Mutating an antibody Fv against MJ0540

The target is MJ0540, an uncharacterized protein from Methanocaldococcus jannaschii: MEEIIDVKNPKEVIEYLNNIDVDEYVEIYFGRVHVEGRLMHYNDGLIRLVHEKYGIIEVEIEKILDDLLELVHSNGEKRVVLRFY

The starting antibody Fv is: VH: EVQLVQSGAEVKKPGESLKISCKGSGYDFARYFMGWVRQMPGKGLEWMGMIFPYSGVTRYSPSFQGQVTISADKSITTAYLQWSSLKASDTAMYYCARESNFDDEDPTDPWGQGTLVTVSS VL: DIVMTQTPLSSPVTLGQPASISCRSSQSLSLLYGINFLSWLQQRPGQPPRLLIYKASERFSGVPDRFSGSGAGTDFTLKISRVEAEDVGVYYCMQALKAHQTFGGGTKVEIK

In silico complex, binder last:
């Protein structure tokens, strides 16, 4: 089941990330960069993902807000796509 | 094999509308950004904007915001660049180009062959 | 916006001799543990641009090994070890980090 949510204020992603459970899958598109992995840790605007190839990837959400395009959150039952205008 | 094939050359008059296309093949079209780049005669490359076809998110260069519309149709793996009212200054070559992510195992950044748009009285 | 400054504007080269092109960015292009989001394009006369180098130093498939890229952060170099007639054209650096893609002004390589 896929849900698309249009987000006008990118800072709302900071609160959304608090609702993602450990080991759920996250993809982030910012600028021309795509990172993805299973959530390891999220606190104070720092997300840590476990990437299959690169290991632990850290992203400071505040530093990418101006160029944020999409965030995808998925688990075994749902896929949520946040679009940023 | 990844390919971007653009629609053919156009000769138009000022004030006419135009929609040019870029068909992608050989890859998962929805999963890659598609950009449009202008090259005026004898000049360098100018980024116009891009679309992420999966979600429909677009971004425009400030110089082109409100001047063109970028869209895509995933069902036929095609991106579009559209003008509602052409100006003589729109005379240029227009390229589509796809961008790969840093972690792709077979990164390819193909460019279309270009669409020459000539706008003259 | 990331400004890309490319030098020289023109590089006339004797056939078989090396060429070197410099590109500087107004912001660091290094991200994700040292990946540099800098590409080099070649545009032969009358042709569309094509990718030569990505991630600052990685040759795209089918690109001859006489082309090499180096650099990191804000300073990058494209080198052609022995210029051939088919290398005539304009070379652009471009940053592949921000959504608003930006290009260097181009360097015309020609045989003198």
């Amino acid at each position: 089941m896929e849900e698309i949510i249009d987000v006008k204020n990118p800072k709302e992603v900071i609160e959304y990330l608090n609702n993602i459970d450990v080991d759920e899958y996250v993809e982030i598109y910012f600028g021309r960069v795509h990172v993805e992995g299973r959530l390891m840790h999220y606190n104070d605007g720092l997300i840590r993902l476990v990437h299959e190839k690169y290991g632990i990837i850290e992203v400071e959400i505040e530093k990418i807000l101006d160029d944020l395009l999409e965030l995808v959150h998925s688990n075994g039952e749902k896929r949520v796509v946040l679009r940023f205008y | 094999e990844v390919q971007l094939v653009q629609s053919g050359a156009e000769v138009k008059k000022p004030g006419e509308s135009l929609k040019i296309s870029c068909k992608g093949s050989g890859y998962d079209f929805a999963r890659y950004f598609m950009g449009w780049v202008r090259q005026m005669p004898g000049k360098g490359l100018e980024w116009m904007g891009m679309i992420f076809p999966y979600s429909g998110v677009t971004r425009y260069s400030p110089s082109f915001q409100g001047q063109v519309t970028i869209s895509a149709d995933k069902s036929i793996t095609t991106a579009y660049l559209q003008w509602s009212s052409l100006k003589a200054s729109d005379t240029a070559m227009y390229y589509c180009a796809r961008e790969s992510n840093f972690d792709d195992e077979d990164p390819t950044d193909p460019w279309g062959q270009g669409t020459l748009v000539t706008v003259s009285s | 916006d990331i400004v890309m400054t490319q030098t020289p504007l023109s590089s006339p080269v004797t056939l078989g001799q090396p060429a070197s092109i410099s590109c500087r960015s107004s912001q660091s292009l290094s991200l994700l543990y040292g990946i540099n989001f800098l590409s080099w394009l070649q545009q032969r006369p009358g042709q569309p641009p094509r990718l030569l180098i990505y991630k600052a130093s990685e040759r795209f498939s089918g690109v001859p090994d006489r082309f090499s890229g180096s650099g990191a952060g804000t300073d990058f170099t494209l080198k052609i070890s022995r210029v051939e007639a088919e290398d005539v054209g304009v070379y652009y650096c471009m940053q592949a980090l921000k959504a608003h893609q930006t290009f260097g002004g181009g360097t015309k390589v020609e045989i003198k």

Residues are numbered sequentially along each chain, not by an antibody scheme. Every structure here is a prediction, and every effect on binding is computed from the modelled interface rather than measured.

The site consists mostly of strands and loops. Target Arg32 lies among heavy-chain Phe33, heavy-chain Glu99 and light-chain Gln101, and forms hydrogen bonds with the backbone of light-chain residues 97 to 99 in CDR-L3. CDR-H2 covers target Leu69, Glu70 and Arg83, while CDR-H3 and CDR-L1 share a largely nonpolar patch of target Val33, Val35, Tyr54 and Ile57. Each mutant is made from, and compared with, the best design so far, called the incumbent.

The first mutant has methionine in place of light-chain Tyr33 and leucine in place of light-chain Ala99. It ranks about the same, so the starting design remains the incumbent. Methionine rests on target Tyr54, giving up the tyrosine's backbone bond to target Ile56 and its packing on Ile56 and Ile57. Leucine keeps alanine's backbone bonds and adds packing against target Asp67 and Leu69. A loss and a gain may be cancelling.

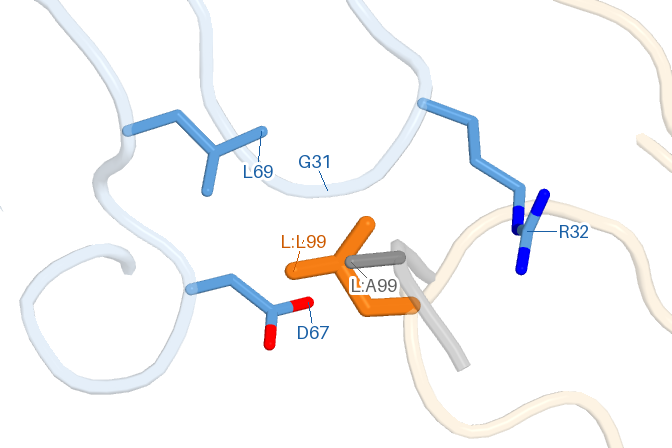
Leucine (orange) in place of light-chain Ala99 (gray), with target Gly31, Arg32, Asp67 and Leu69 in blue. Throughout, dashed lines are the polar contacts of just the one model drawn; the discussion ignores those that don't recur across predictions.

Methionine in place of heavy-chain Asn101 leaves the rank essentially unchanged. Asparagine hydrogen-bonds to target His34, whereas methionine simply lies against His34 and Tyr29. The polar contacts appear to be replaceable by packing, without any net benefit.

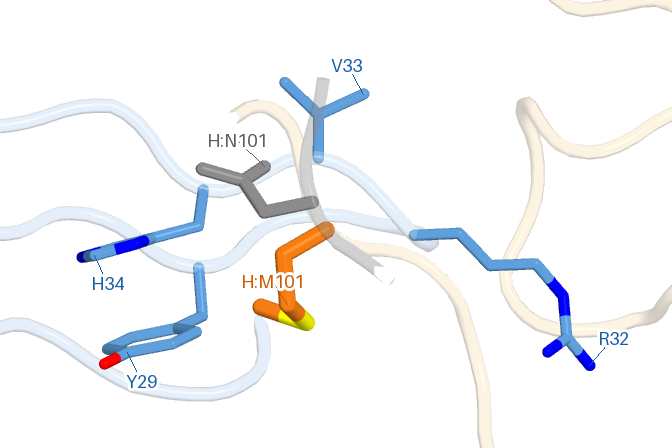
Methionine in place of heavy-chain Asn101, near target Tyr29 and His34.

With tyrosine in place of light-chain Lys98, the design ranks worse. The backbone bond to target Arg32 survives and the ring meets target Asp67, but heavy-chain Phe33 and Asp103 lose their packing on target Leu69 and Tyr54, respectively. Accommodating the ring may disturb the fit elsewhere.

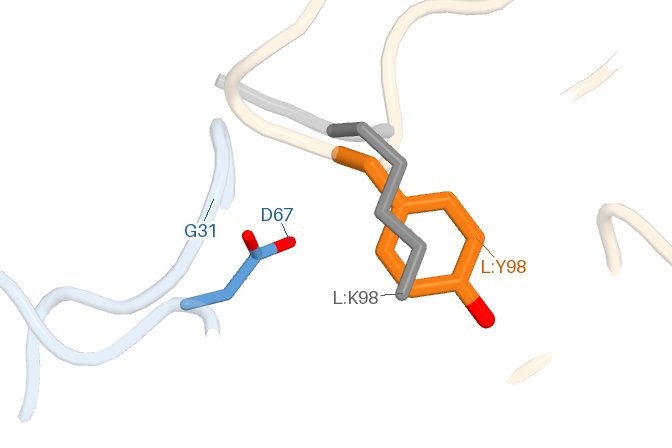
Tyrosine in place of light-chain Lys98, beside target Gly31 and Asp67.

The next mutant combines leucine in place of heavy-chain Arg59, tyrosine in place of light-chain Ala99 and glutamate in place of light-chain Gln101. It ranks far worse, and its modelled pose is too uncertain for contacts to be read. Leucine cannot reproduce the arginine's hydrogen bonds to the backbone of target Leu68 and Phe84. Tyrosine may also be too bulky where alanine meets target Gly31, and glutamate puts a charge where glutamine packs against target Arg32. Any of these could contribute.

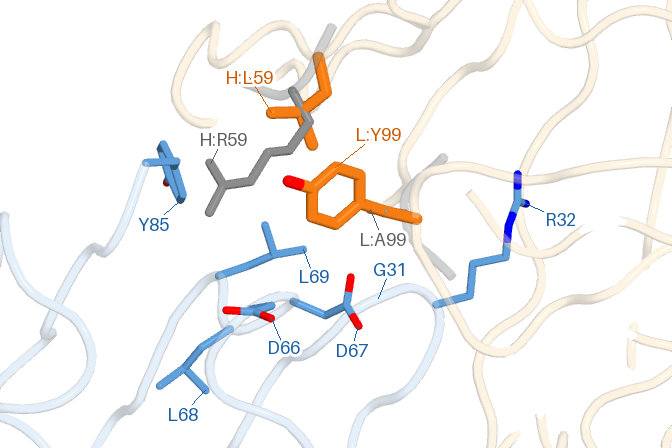
Tyrosine in place of light-chain Ala99 and leucine in place of heavy-chain Arg59, with target Gly31, Arg32, Leu68 and Leu69.

Asparagine in place of Tyr54, isoleucine in place of Arg59 and glutamine in place of Asn101, all in the heavy chain, give a mutant that ranks worse. Again no reliable pose emerges. The original side chains all form hydrogen bonds, the tyrosine's being with target Glu2 and Arg79. This mutant and the previous one both lack heavy-chain Arg59, which suggests, without proving, that it helps to seat the antibody.

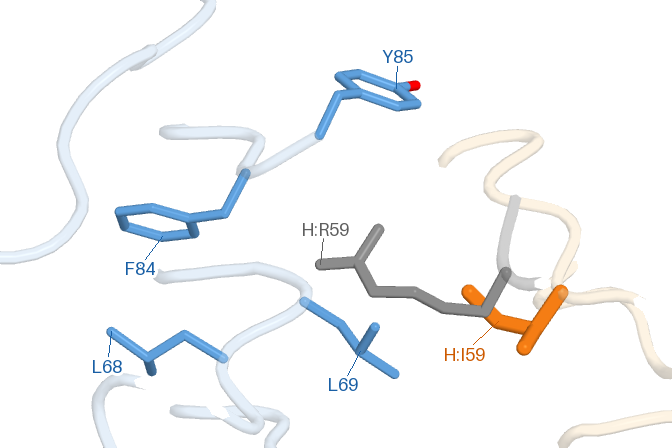
Isoleucine in place of heavy-chain Arg59, with target Leu68, Leu69, Phe84 and Tyr85.

Histidine in place of both heavy-chain Asn101 and light-chain Leu32 ranks level with the incumbent. The heavy-chain histidine trades hydrogen bonds for packing on target Tyr29 and His34, as methionine does. The light-chain histidine leaves target Val35 for Glu58, Val59 and Glu60, bonding to the Glu60 backbone. These gains may be offset as heavy-chain Arg59 lets go of target Leu68 and Leu69.

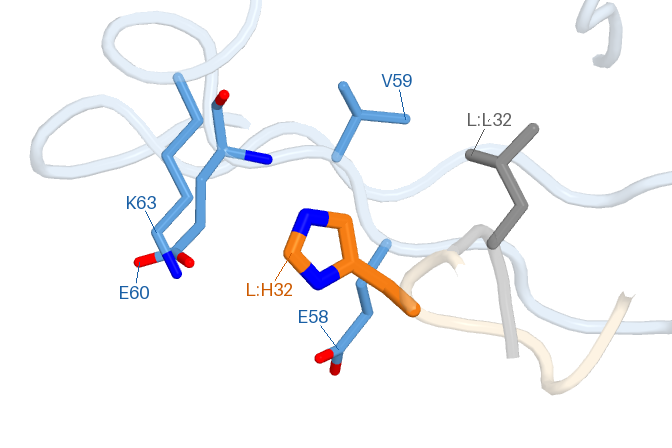
Histidine in place of light-chain Leu32, near target Glu58, Val59 and Glu60, with the old binder laid onto the new pose.

A mutant with tyrosine in place of heavy-chain Phe102 and valine in place of light-chain Leu32 ranks better and becomes the incumbent. Both old side chains pack on target Val35, yet their replacements only graze the target. Meanwhile light-chain Tyr33 gains packing on target Val35 and Tyr54 and a hydrogen bond to the backbone of target His34. The pair plausibly helps by making room for this unmutated tyrosine.

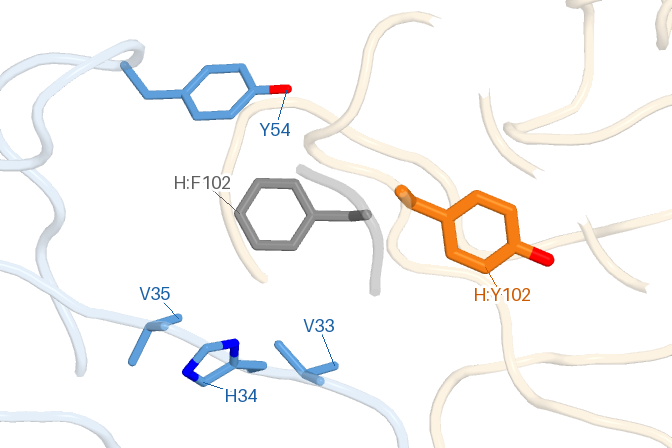
Tyrosine in place of heavy-chain Phe102, with target Val33, His34, Val35 and Tyr54.

Next come glutamine in place of heavy-chain Arg31, arginine in place of heavy-chain Tyr54 and glutamine in place of light-chain Leu97. The rank hardly moves, and none is kept. Removing heavy-chain Arg31 takes a positive charge away from target Arg79, but the new arginine puts one back, while exchanging the tyrosine's hydrogen bonds for a salt bridge with target Glu70. Light-chain residue 97 still holds target Arg32 backbone to backbone.

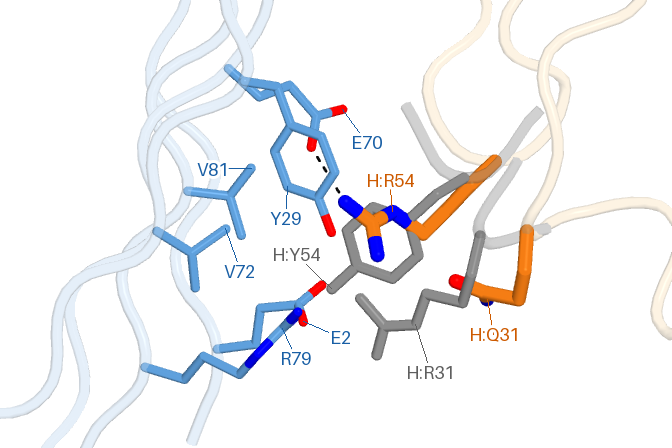
Arginine in place of heavy-chain Tyr54 and glutamine in place of heavy-chain Arg31, near target Glu2, Glu70 and Arg79.

Tyrosine in place of light-chain Leu31, together with valine in place of light-chain Ala99, makes no appreciable difference to the rank. The ring lies on target Phe30, as leucine does. Valine preserves the backbone bonds and adds packing on target Gly31, Asp67 and Leu69, but heavy-chain Phe52 and Ser55 lose contacts with target Glu70 and Arg83. The incumbent stands.

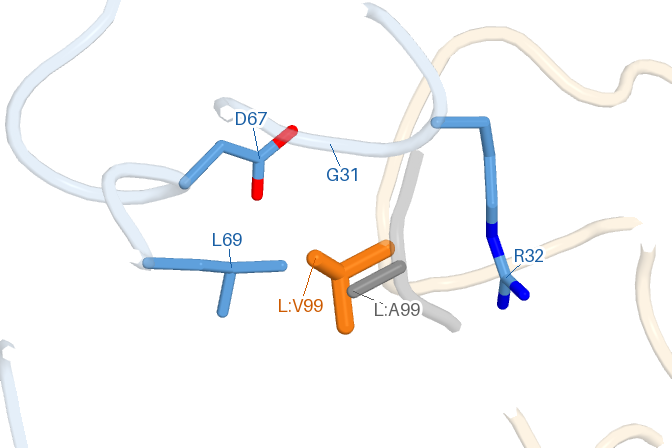
Valine in place of light-chain Ala99, with target Gly31, Arg32, Asp67 and Leu69.

A light-chain mutant with phenylalanine in place of Tyr33 and valine in place of both Ala96 and Ala99 ranks worse. Val99 packs as before, and residue 96 only brushes target Arg32 in either form. Phenylalanine keeps the ring's contacts with target Val35, Tyr54 and Ile57 but has no hydroxyl for the His34 backbone. That is a likely cost, although heavy-chain Arg59 also loses its bond to target Leu68.

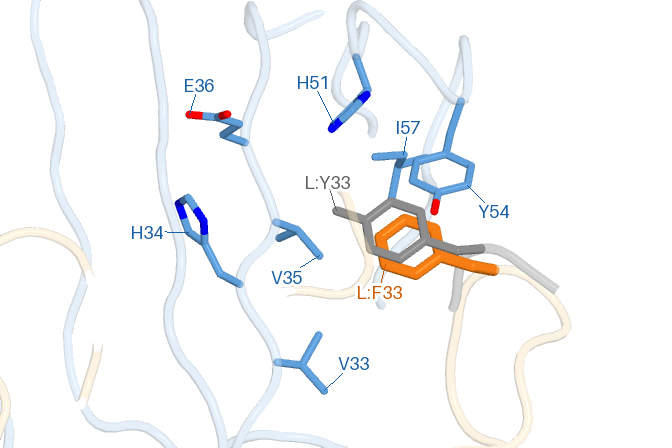
Phenylalanine in place of light-chain Tyr33, among target His34, Val35, Tyr54 and Ile57.

With serine in place of heavy-chain Gly56, valine in place of light-chain Ala99 and leucine in place of light-chain Gln101, the design ranks better, and all three mutations are carried forward. Valine again lies against target Gly31, Asp67 and Leu69. Leucine packs on target Arg32 as glutamine does, and may better suit the arginine's aliphatic stem. Serine makes no lasting contact. Since valine also appears in mutants that do not improve, it cannot be given the credit alone.

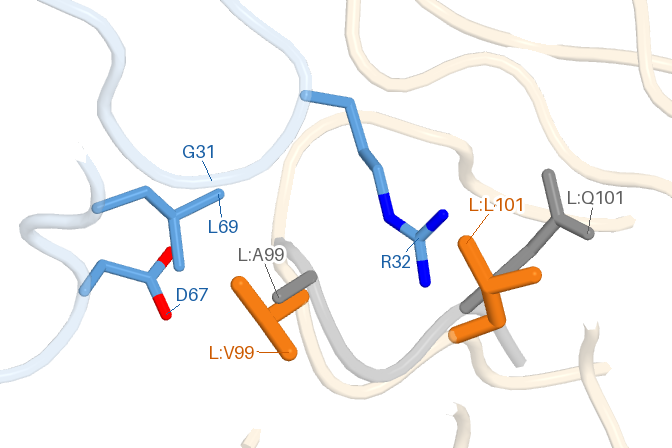
Valine in place of light-chain Ala99 and leucine in place of light-chain Gln101, with target Gly31, Arg32, Asp67 and Leu69.

Aspartate in place of heavy-chain Glu99, paired with isoleucine in place of light-chain Tyr33, ranks far worse. Aspartate retains the incumbent's salt bridge to target Arg32. Isoleucine, however, finds no steady partner, whereas tyrosine bonds to the backbone of target His34 and packs on Val35, His51, Tyr54 and Ile57. The shorter, branched side chain probably cannot span this patch.

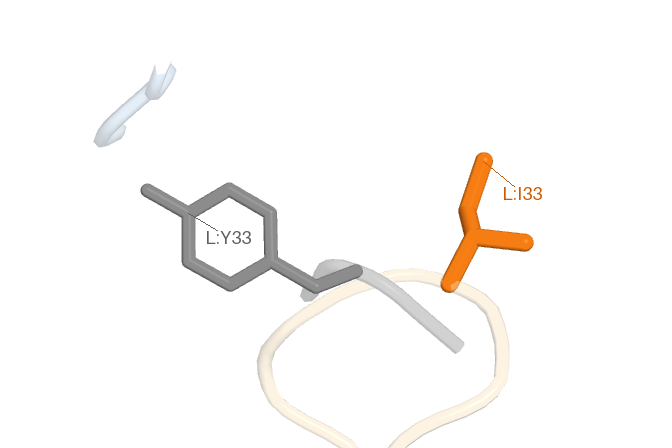
Isoleucine in place of light-chain Tyr33, with the old binder laid onto the new pose and no target residue near enough to draw.

Glutamate in place of heavy-chain Phe33 ranks about even with the incumbent. The ring's contact with target Leu69 disappears, and glutamate makes no stable contact of its own. Heavy-chain Phe52 now meets that leucine, which may compensate.

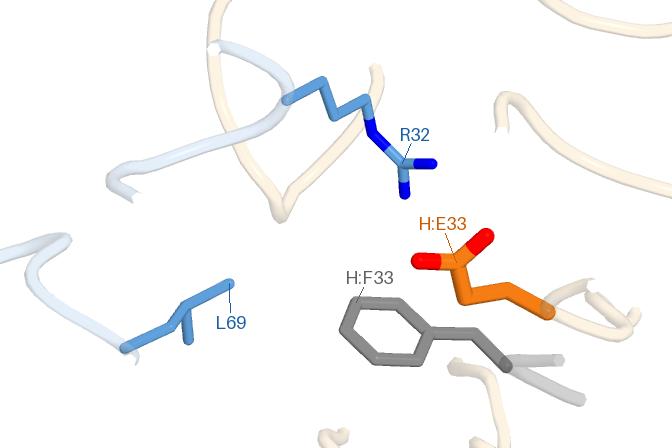
Glutamate in place of heavy-chain Phe33, with target Arg32 and Leu69.

The mutant with tyrosine in place of heavy-chain Asn101 and phenylalanine in place of light-chain Tyr33 ranks worse. The asparagine has no steady contact in the incumbent, and the new tyrosine spreads across target Tyr29, Arg32, Val33, His34 and Leu69. Phenylalanine once more forfeits the backbone bond to target His34. Two declines with different accompanying mutations point to the missing hydroxyl, though neither isolates it.

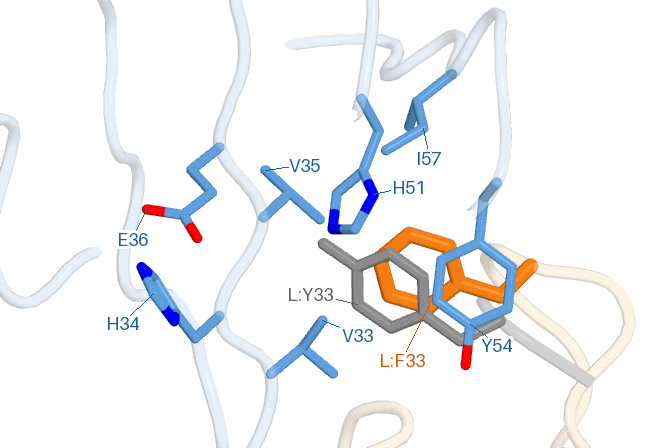
Phenylalanine in place of light-chain Tyr33, with target His34, Val35, His51, Tyr54 and Ile57.

Arginine in place of heavy-chain Ser55 leaves the rank much as it is. Serine scarcely reaches the target, while arginine forms salt bridges with target Glu2 and Glu70 and packs on Val81 and Arg83. It also approaches target Arg79. Repulsion, and the cost of desolvating and ordering a long charged side chain, may consume the gain.

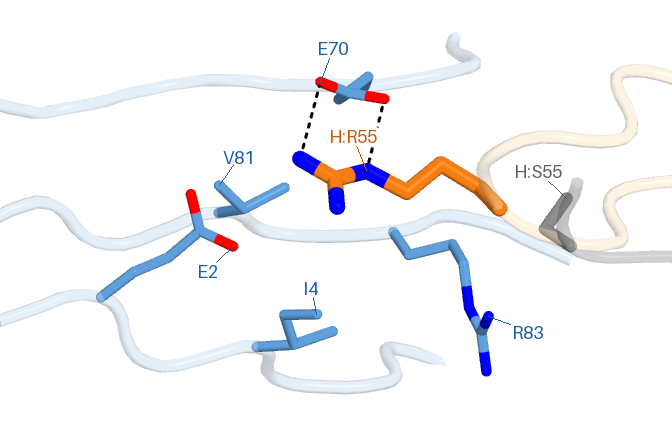
Arginine in place of heavy-chain Ser55, near target Glu2, Glu70, Val81 and Arg83.

Aspartate in place of heavy-chain Glu99, now with tyrosine in place of light-chain Leu31, ranks better, and this mutant becomes the incumbent. The salt bridge to target Arg32 persists, and tyrosine keeps leucine's contact with target Phe30 but not with Val33. These contacts do not explain the gain. Aspartate is evidently tolerated, however, which strengthens the case against its earlier partner, isoleucine at light-chain position 33.

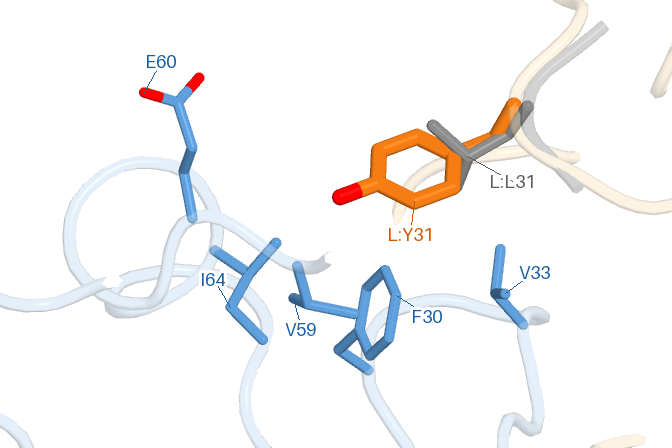
Tyrosine in place of light-chain Leu31, near target Phe30 and Val33.

With aspartate in place of the new light-chain Tyr31, the design ranks better, and the mutation is kept. Contact shifts from target Phe30 to Val33, and light-chain Phe37 gains packing on target Arg32. This gain belongs to a single mutation. No salt bridge appears, so the smaller, polar side chain may act by letting CDR-L1 settle differently.

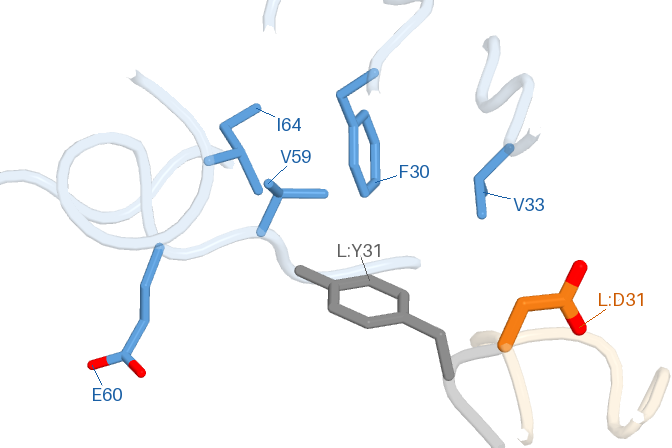
Aspartate in place of light-chain Tyr31, near target Phe30 and Val33.

This mutant is the best design overall: VH: EVQLVQSGAEVKKPGESLKISCKGSGYDFARYFMGWVRQMPGKGLEWMGMIFPYSSVTRYSPSFQGQVTISADKSITTAYLQWSSLKASDTAMYYCARDSNYDDEDPTDPWGQGTLVTVSS VL: DIVMTQTPLSSPVTLGQPASISCRSSQSLSDVYGINFLSWLQQRPGQPPRLLIYKASERFSGVPDRFSGSGAGTDFTLKISRVEAEDVGVYYCMQALKVHLTFGGGTKVEIK

It ranks far better than the start, and its interface is predicted with confidence. It carries heavy-chain Ser56, Asp99 and Tyr102, and light-chain Asp31, Val32, Val99 and Leu101. In its model, heavy-chain Tyr102 rests on target Tyr29 and Glu70, and light-chain Val32 on target Ile57.

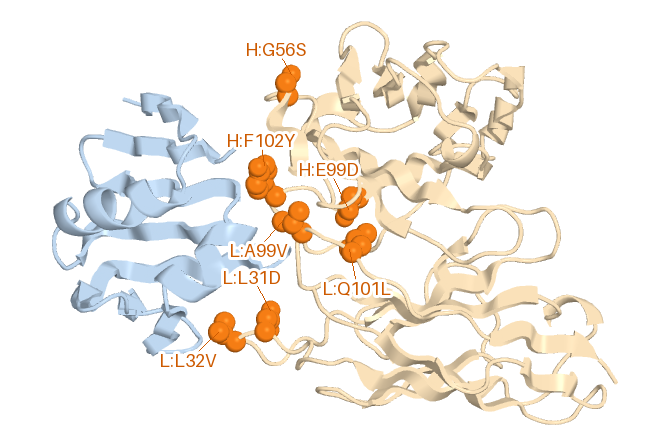
The final complex, with the target pale blue, the binder pale orange and the side chains that differ from the start as orange spheres.

The predictions favor a binder that surrounds target Arg32, with an acidic side chain at heavy-chain position 99, nonpolar packing from light-chain Phe37 and Leu101, and backbone hydrogen bonds from light-chain residues 97 to 99. A compact valine at light-chain position 99 fits against target Gly31, Asp67 and Leu69. They also favor side chains that both pack on the target and bond to its backbone: light-chain Tyr33 at target His34 and Val35, and heavy-chain Arg59 at target Leu68, Leu69 and Phe84. Beside that tyrosine, the preferred combination is aspartate and valine at light-chain positions 31 and 32, with tyrosine at heavy-chain position 102.

The predictions argue against tyrosine at light-chain position 98 and, on the less direct evidence of combined mutations, against replacing light-chain Tyr33 or heavy-chain Arg59. Larger side chains at heavy-chain positions 55 and 101 can add contacts, but none of those tried yields a mutant with better predicted binding.